Designing a small helical binder for a CutC family protein

This site poses a problem of mixed chemistry. Acidic side chains sit close to basic ones, small hydrophobic patches lie between them, and exposed backbone groups offer hydrogen bonds. A binder has to complement all of these from one pose.

The target is CutC, a PF03932 family protein from an unclassified Flavobacteriaceae bacterium: MKIFFLIIEICCTSKPSLYNAINGGASRLELCENLLEDGLTPSPKFLEYVLNYSSIPVHVLIRPRRGNFVYTVEEKQTILTQIEMVKLSGAQGIVIGALNDDHSLPLDLLKKWVEMAQPLDLTFHRAFDNVVQPRKSLKKIMDLGFDRVLTSGQQLMATKGLALLVELLNIAKDELVIMPGGMINDQNCEVFFKEGFKEIHLSGRGLDKTTNGEPISDLKIIQKVVALGSKFD

The starting design is an 85-residue minibinder: MSRERRRRFAEAYLAHFEAFLVRGLAEIERFRRAVEADDDDGDPDAEYGPDGLPTLREKFRRQVRAFMIRYAEFQAKIDRYRRRD

The predicted pose of the binder on its target:
Amino acid sequence: MKIFFLIIEICCTSKPSLYNAINGGASRLELCENLLEDGLTPSPKFLEYVLNYSSIPVHVLIRPRRGNFVYTVEEKQTILTQIEMVKLSGAQGIVIGALNDDHSLPLDLLKKWVEMAQPLDLTFHRAFDNVVQPRKSLKKIMDLGFDRVLTSGQQLMATKGLALLVELLNIAKDELVIMPGGMINDQNCEVFFKEGFKEIHLSGRGLDKTTNGEPISDLKIIQKVVALGSKFD
Amino acid sequence: MSRERRRRFAEAYLAHFEAFLVRGLAEIERFRRAVEADDDDGDPDAEYGPDGLPTLREKFRRQVRAFMIRYAEFQAKIDRYRRRD
């Protein structure tokens, strides 16, 4: 008998969100900091705290600054340092990505990152939503040895990108996980389960905020998404 | 995957897989002991208690599920590398 597991990954940026994600039944965390800048590489101190607290796998975002994914020589060096920091931390995975100026994939750079990230799980992040020729680019990402792509189907909202998401799912089959992300919540998540996606990604943000004004992942929203997903387990 | 790449892959994953097994089984055992020590005769299938937080038995089930998910990921990655040869 095959065991089917639907993965609810929560983007976690703070201690309150960490507590709510775990108590809400999240399957995995994507850890980052500074949600107001759309998430950056967490500090070593915060990463250590989360790894000591979390009973579920932790994948760490590697994103050294706000803005696009076209990195300078200095920024590429920062990324290498951050990959090494995450590998030494005991985290289970890395979330990373980059583009060339023309939005093609920087294959030599990505090959280097895949080699450096071993043996950790490797997710190509939402830079994919700006890549040229997404179907061909997916095949290149698969050949490089990535395990997962986080994508909204090149739309602001994953629900609006569903057609492309389904095409990507059919291309990837069992070779690489297509994980929808982008404004997924308790009111729209079920469509992804029905289409056969095995993993989804969301922040689950509610009305509460940290002292810095960052939205906090909401316990009830997370519980609802997990409950809806369990119907498809 | 070439014979040399398969060997390098296996070597890179040995310690990683062993660490996962040791840590994961210890966490499962820790939760299992906590459930056994808890003499609660409530609904064993309840996901949440009166406070809206997961029951101890649900925490145990989630720990087992997380372990099984990660184990399946290791198996899938090994299988993908073997097919690419």

All structures and outcomes here are computed predictions, and none comes from an experiment. The binder meets the target through helix 1, a loop and, most extensively, helix 2. Each variant is compared with the parent sequence, meaning the best design so far. Mutations always refer to the binder.

1. Q: Does I69M+R80Q+R84E damage predicted binding? A: It does, severely. In the parent's helix 2, I69 packs against target F5 and I7, R80 pairs with target D147, and R84 hydrogen-bonds to the backbone of target M142. The variant has no reliable pose. Removing positive charge near an acidic patch is a plausible cause, but the altered hydrophobic packing could matter too. The parent stays.

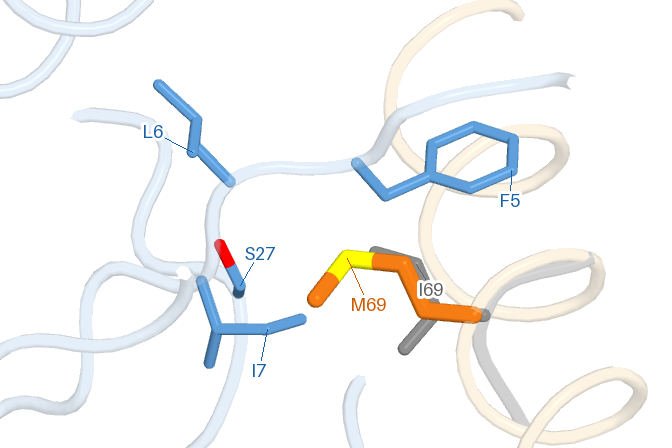
I69M laid onto the parent's pose near target F5, L6, I7 and S27, with the old side chain gray, the new one orange and target residues blue. These views use one predicted model apiece and draw its polar contacts as dashes; the text counts only contacts that most of the models share.

2. Q: Would dropping R62Q+R65K+K77F from the panel mean missing a better binder? A: No, predicted binding declines. In the parent's helix 2, R62 hydrogen-bonds to the backbone of target N23, R65 engages target F5, L6, S27 and D233, and K77 pairs with target D147. Phenylalanine cannot form that last salt bridge, but without a dependable pose the loss cannot be traced to one mutation.

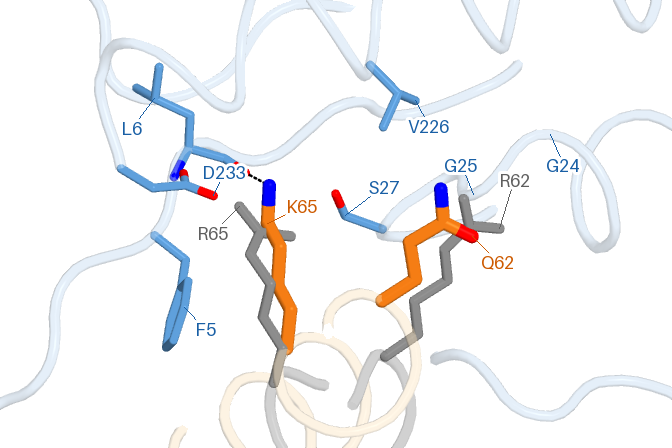
R65K and R62Q with target F5, L6, G24, G25, S27, V226 and D233.

3. Q: Which way does predicted affinity move with R62K+A66T? A: Upward. In helix 2, K62 gives up arginine's hydrogen bond to target N23 and only grazes target G25. T66, like the alanine before it, lightly touches target I56 and P57. Elsewhere, binder M1 and R5 gain contacts with target D143 and K111, while G52 and M68 lose contacts. These changes do not clearly explain the gain. Both mutations enter the parent sequence.

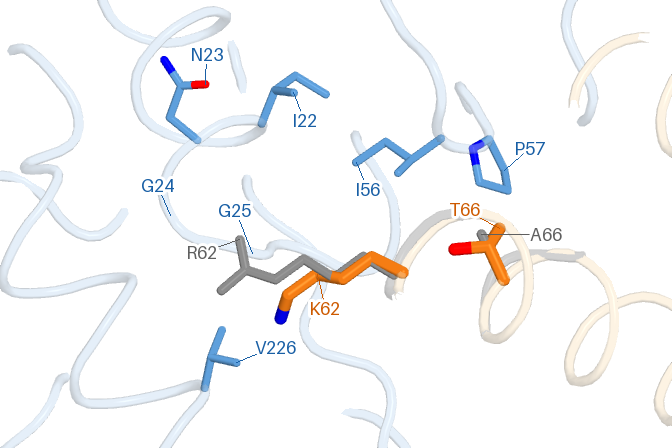
R62K and A66T with target I22, N23, G24, G25, I56, P57 and V226.

4. Q: Is the interaction likely to be reinforced by P54Y? A: No, it is predicted to be badly undermined. Binder P54 lies in the loop and only brushes target N23, yet the tyrosine variant cannot be placed with confidence. Proline restricts the backbone, so it may hold the loop in shape. Alternatively, the larger ring may not fit.

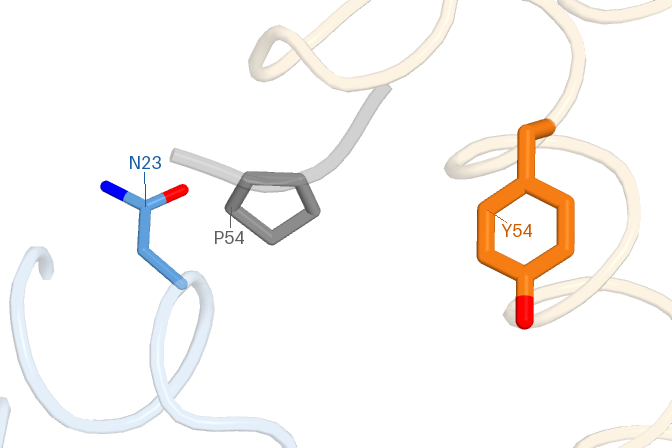
P54Y laid onto the parent's pose beside target N23.

5. Q: Up, down or flat: predicted binding after K62Q? A: Flat. The binder's lysine skims target G25, and glutamine skims target I22, N23 and G25. Neither makes a steady hydrogen bond there, which suggests that lysine's charge contributes little. A few contacts appear elsewhere without a net benefit, and the parent keeps K62.

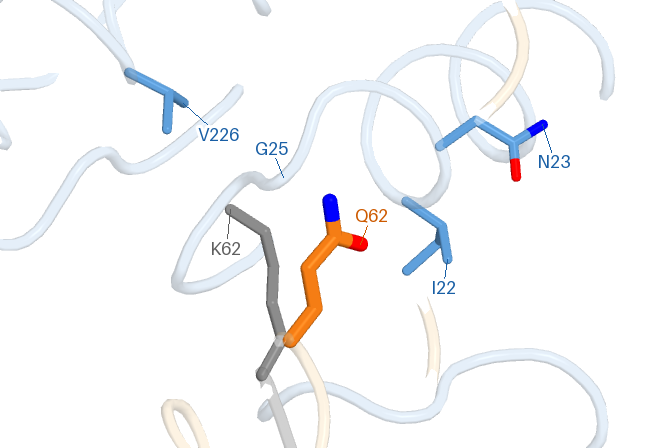
K62Q with target I22, N23, G25 and V226.

6. Q: Does G52L harm predicted binding? A: It does, and by a wide margin. Binder G52 has no steady target contact in the parent, yet leucine leaves the complex without a trustworthy pose. Glycine can adopt backbone angles that other residues resist, so the likely problem is the shape of the loop.

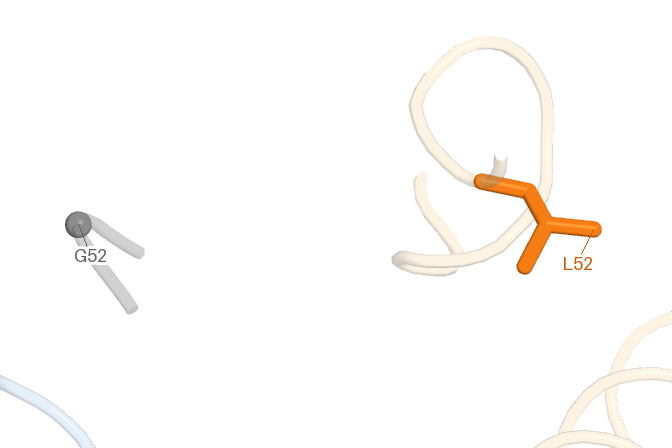
G52L laid onto the parent's pose, with no target residue close enough to be drawn.

7. Q: Would leaving out M68Y mean overlooking a better binder? A: No, it is predicted to bind about the same. Methionine and tyrosine at this helix 2 position both rest against target I3, and the ring seems to add little. Binder R80 regains a hydrogen bond to the backbone of target E175, but the parent stays.

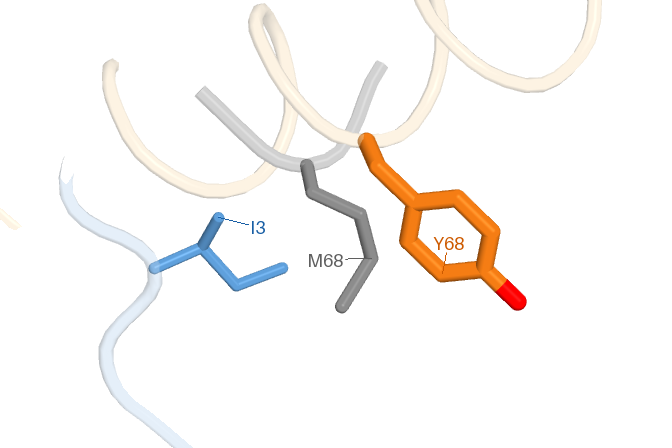
M68Y beside target I3.

8. Q: In which direction does K77R move predicted affinity? A: Downward. The arginine in helix 2 keeps lysine's salt bridge with target D147, packs against that residue and adds a hydrogen bond to the backbone of target L120. Further contacts appear elsewhere, so the contacts do not explain the decline. A richer set of interactions need not make a better design, and K77 stays.

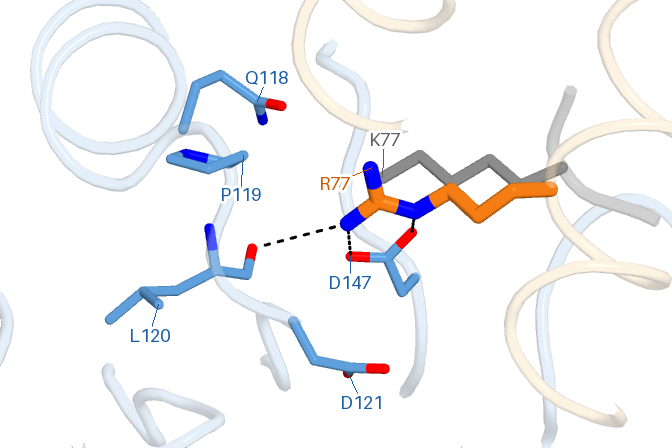
K77R with target Q118, P119, L120, D121 and D147.

9. Q: Is Y13V+L14E+M68Q likely to strengthen the interaction? A: Yes, the predicted gain is large. In helix 1, V13 lightly touches target Q118 and P119, where tyrosine brushed P119, and position 14 has no steady contact before or after. In helix 2, Q68 packs against target F5, whereas methionine met I3. Binder K77 now also reaches target D121 and the L120 backbone, and R80 bonds to the target's E175 backbone. The helices may be better seated, though no single mutation can take the credit. All three are carried forward.

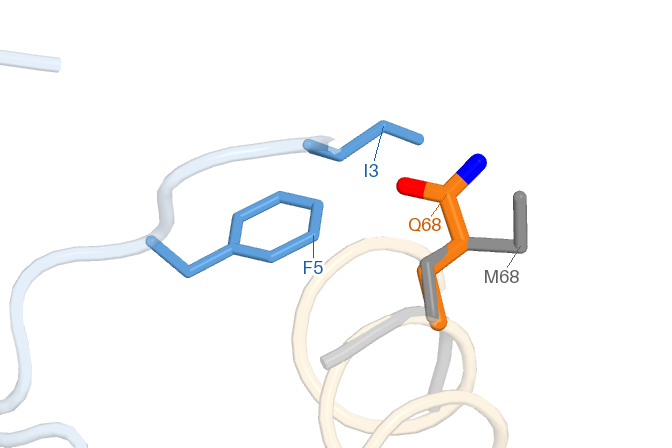
M68Q with target I3 and F5.

10. Q: Up, down or flat: modelled binding after K62R? A: Up. Where lysine only grazes target G25, arginine packs against it and hydrogen-bonds to the backbone of target I22 and N23. Its broad guanidinium group can serve several carbonyls at once, which probably explains the advantage. Binder R65 also bonds to the target's L6 backbone. R62 returns to the parent sequence, and the result suggests that A66T drove the gain in variant 3.

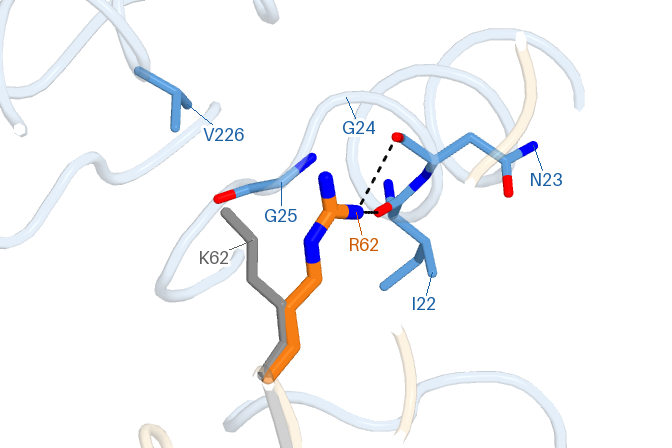
K62R with target I22, N23, G24, G25 and V226.

11. Q: Does R62N+Q68R weaken predicted binding? A: It does, sharply. N62 loses arginine's contacts with target I22, N23 and G25, probably because it is too short to reach. R68 loses the packing that glutamine now makes with target I3, and binder R65 lets go of the target's L6 backbone. Either mutation could contribute, and neither is kept.

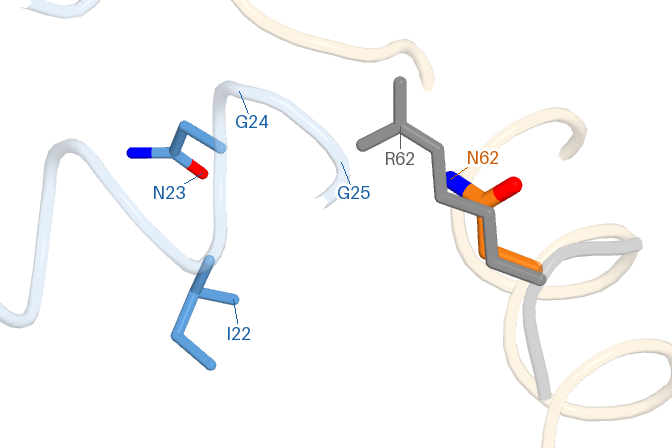
R62N with target I22, N23, G24 and G25.

12. Q: Would a panel without F9L+R65E miss a better binder? A: No, predicted binding falls. In helix 1, F9 covers target V114, E115 and Q118, while the smaller leucine meets only Q118. E65 still packs against target F5, but loses arginine's hydrogen bond to target L6 and salt bridge with target D233. Both reduced packing and an acid placed near another acid are plausible costs.

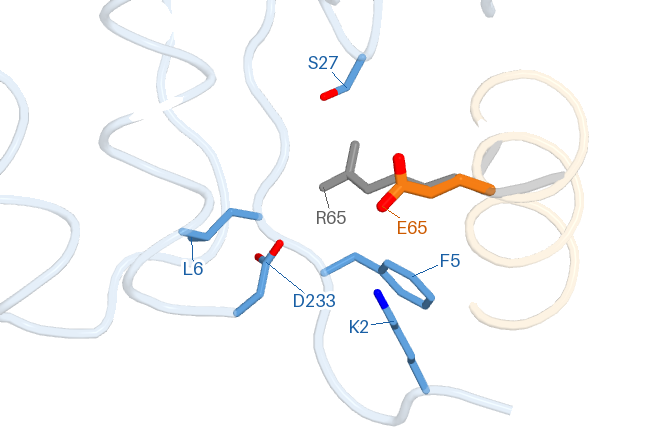
R65E with target K2, F5, L6, S27 and D233.

13. Q: Where does predicted affinity go with Q63H? A: Nowhere; it stays about level. Glutamine and histidine at this helix 2 position each make only glancing contact with target S55, so the interface appears to ask little of this side chain. The parent keeps Q63.

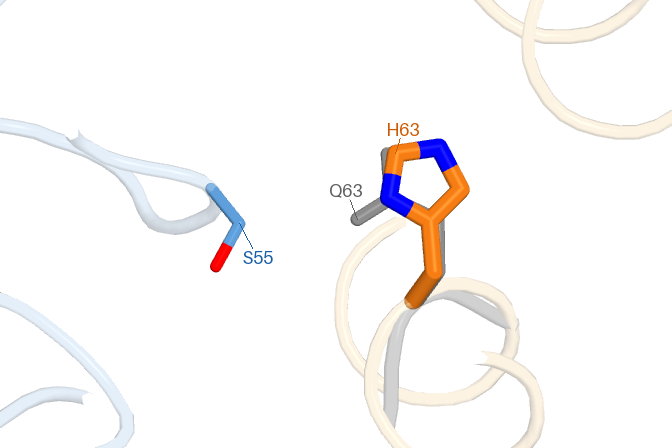
Q63H beside target S55.

14. Q: Is R70I likely to reinforce the interaction? A: No, it is predicted to undermine it. Isoleucine preserves this helix 2 position's packing against target P57 but cannot replace arginine's salt bridge with target D121. Binder K77 loses its own bridge to D121, and R62 its bond to target I22. The arginine probably helps organize its neighbors as well as supplying charge.

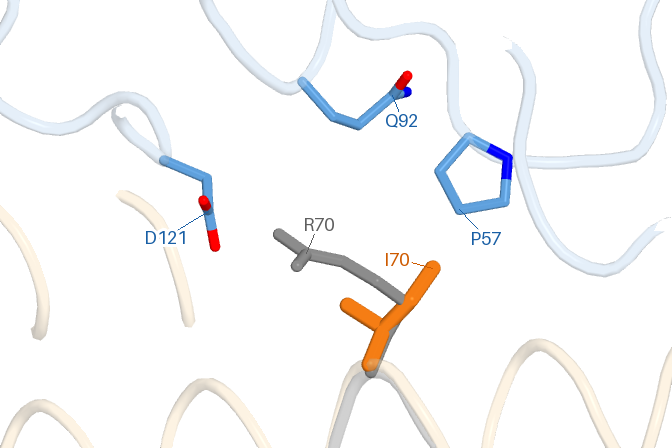
R70I with target P57, Q92 and D121.

15. Q: Up, down or flat: predicted binding after F9M+R65W+E73F? A: Far down. M9 retains only target Q118 from phenylalanine's patch. W65 just brushes target F5 and loses the polar links to target L6 and D233. F73 removes an acid that sits near target D121 and E199, but its ring packs against target D121 and D147, and binder R70 and K77 both lose their bridges to D121. Any relief from repulsion seems to be outweighed, though the three effects cannot be separated.

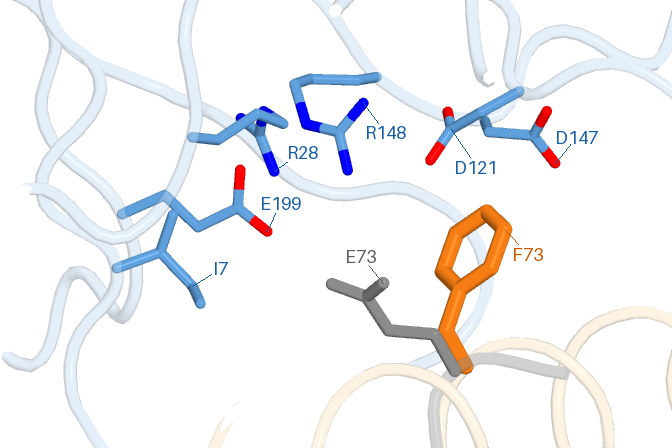
E73F with target I7, R28, D121, D147, R148 and E199.

16. Q: Does L53Q+R62K impair predicted binding? A: It does; binding is expected to suffer. In the loop, leucine's packing against target N23 fades to a light touch with glutamine. K62 again lacks arginine's backbone hydrogen bonds, and binder Y48 and R65 lose their contacts with target Q223 and L6. The decline fits variant 10, so the cost of L53Q alone is unknown.

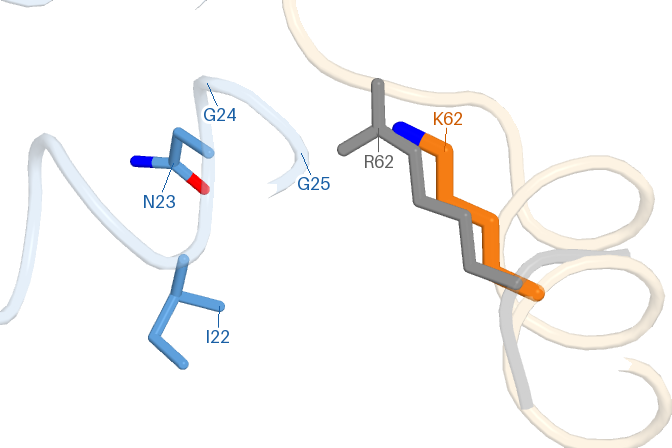
R62K with target I22, N23, G24 and G25.

The best design overall is variant 10, which carries Y13V+L14E+A66T+M68Q relative to the start. It is predicted to bind far better than the starting design, with a confidently modelled interface.

Its sequence is: MSRERRRRFAEAVEAHFEAFLVRGLAEIERFRRAVEADDDDGDPDAEYGPDGLPTLREKFRRQVRTFQIRYAEFQAKIDRYRRRD

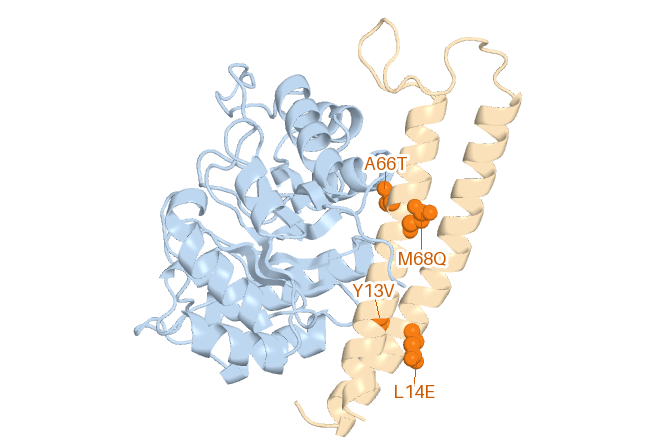
The whole final complex, with the target pale blue, the binder pale orange and the side chains that differ from the start as orange spheres.

For this target, the predictions favor a helix 2 rich in long, basic side chains. Binder R62 bonds to the backbone of target I22 and N23, and R65 links target F5, L6 and D233. Binder R70, K77, R80 and R83 meet the acidic stretch formed by target D121, D147, D174 and E175. The choice of base matters: arginine is favored at binder position 62 and lysine at 77.

Packing completes the modelled interface, with binder I69 against target F5 and I7, T66 against target P57, and the aromatic F9 across target V114, E115 and Q118. Binder V13, E14 and Q68 are favored as a set. Histidine at binder position 63 and tyrosine at 68 are tolerated without benefit in the parents tested.

The predictions argue against replacing the loop's G52 or P54 with bulky residues, even though they make little direct contact. They also disfavor trading the basic side chains of helix 2 for hydrophobic or acidic ones. The evidence is firmest for binder R62, R70, K77, G52 and P54, where single mutations isolate the effect.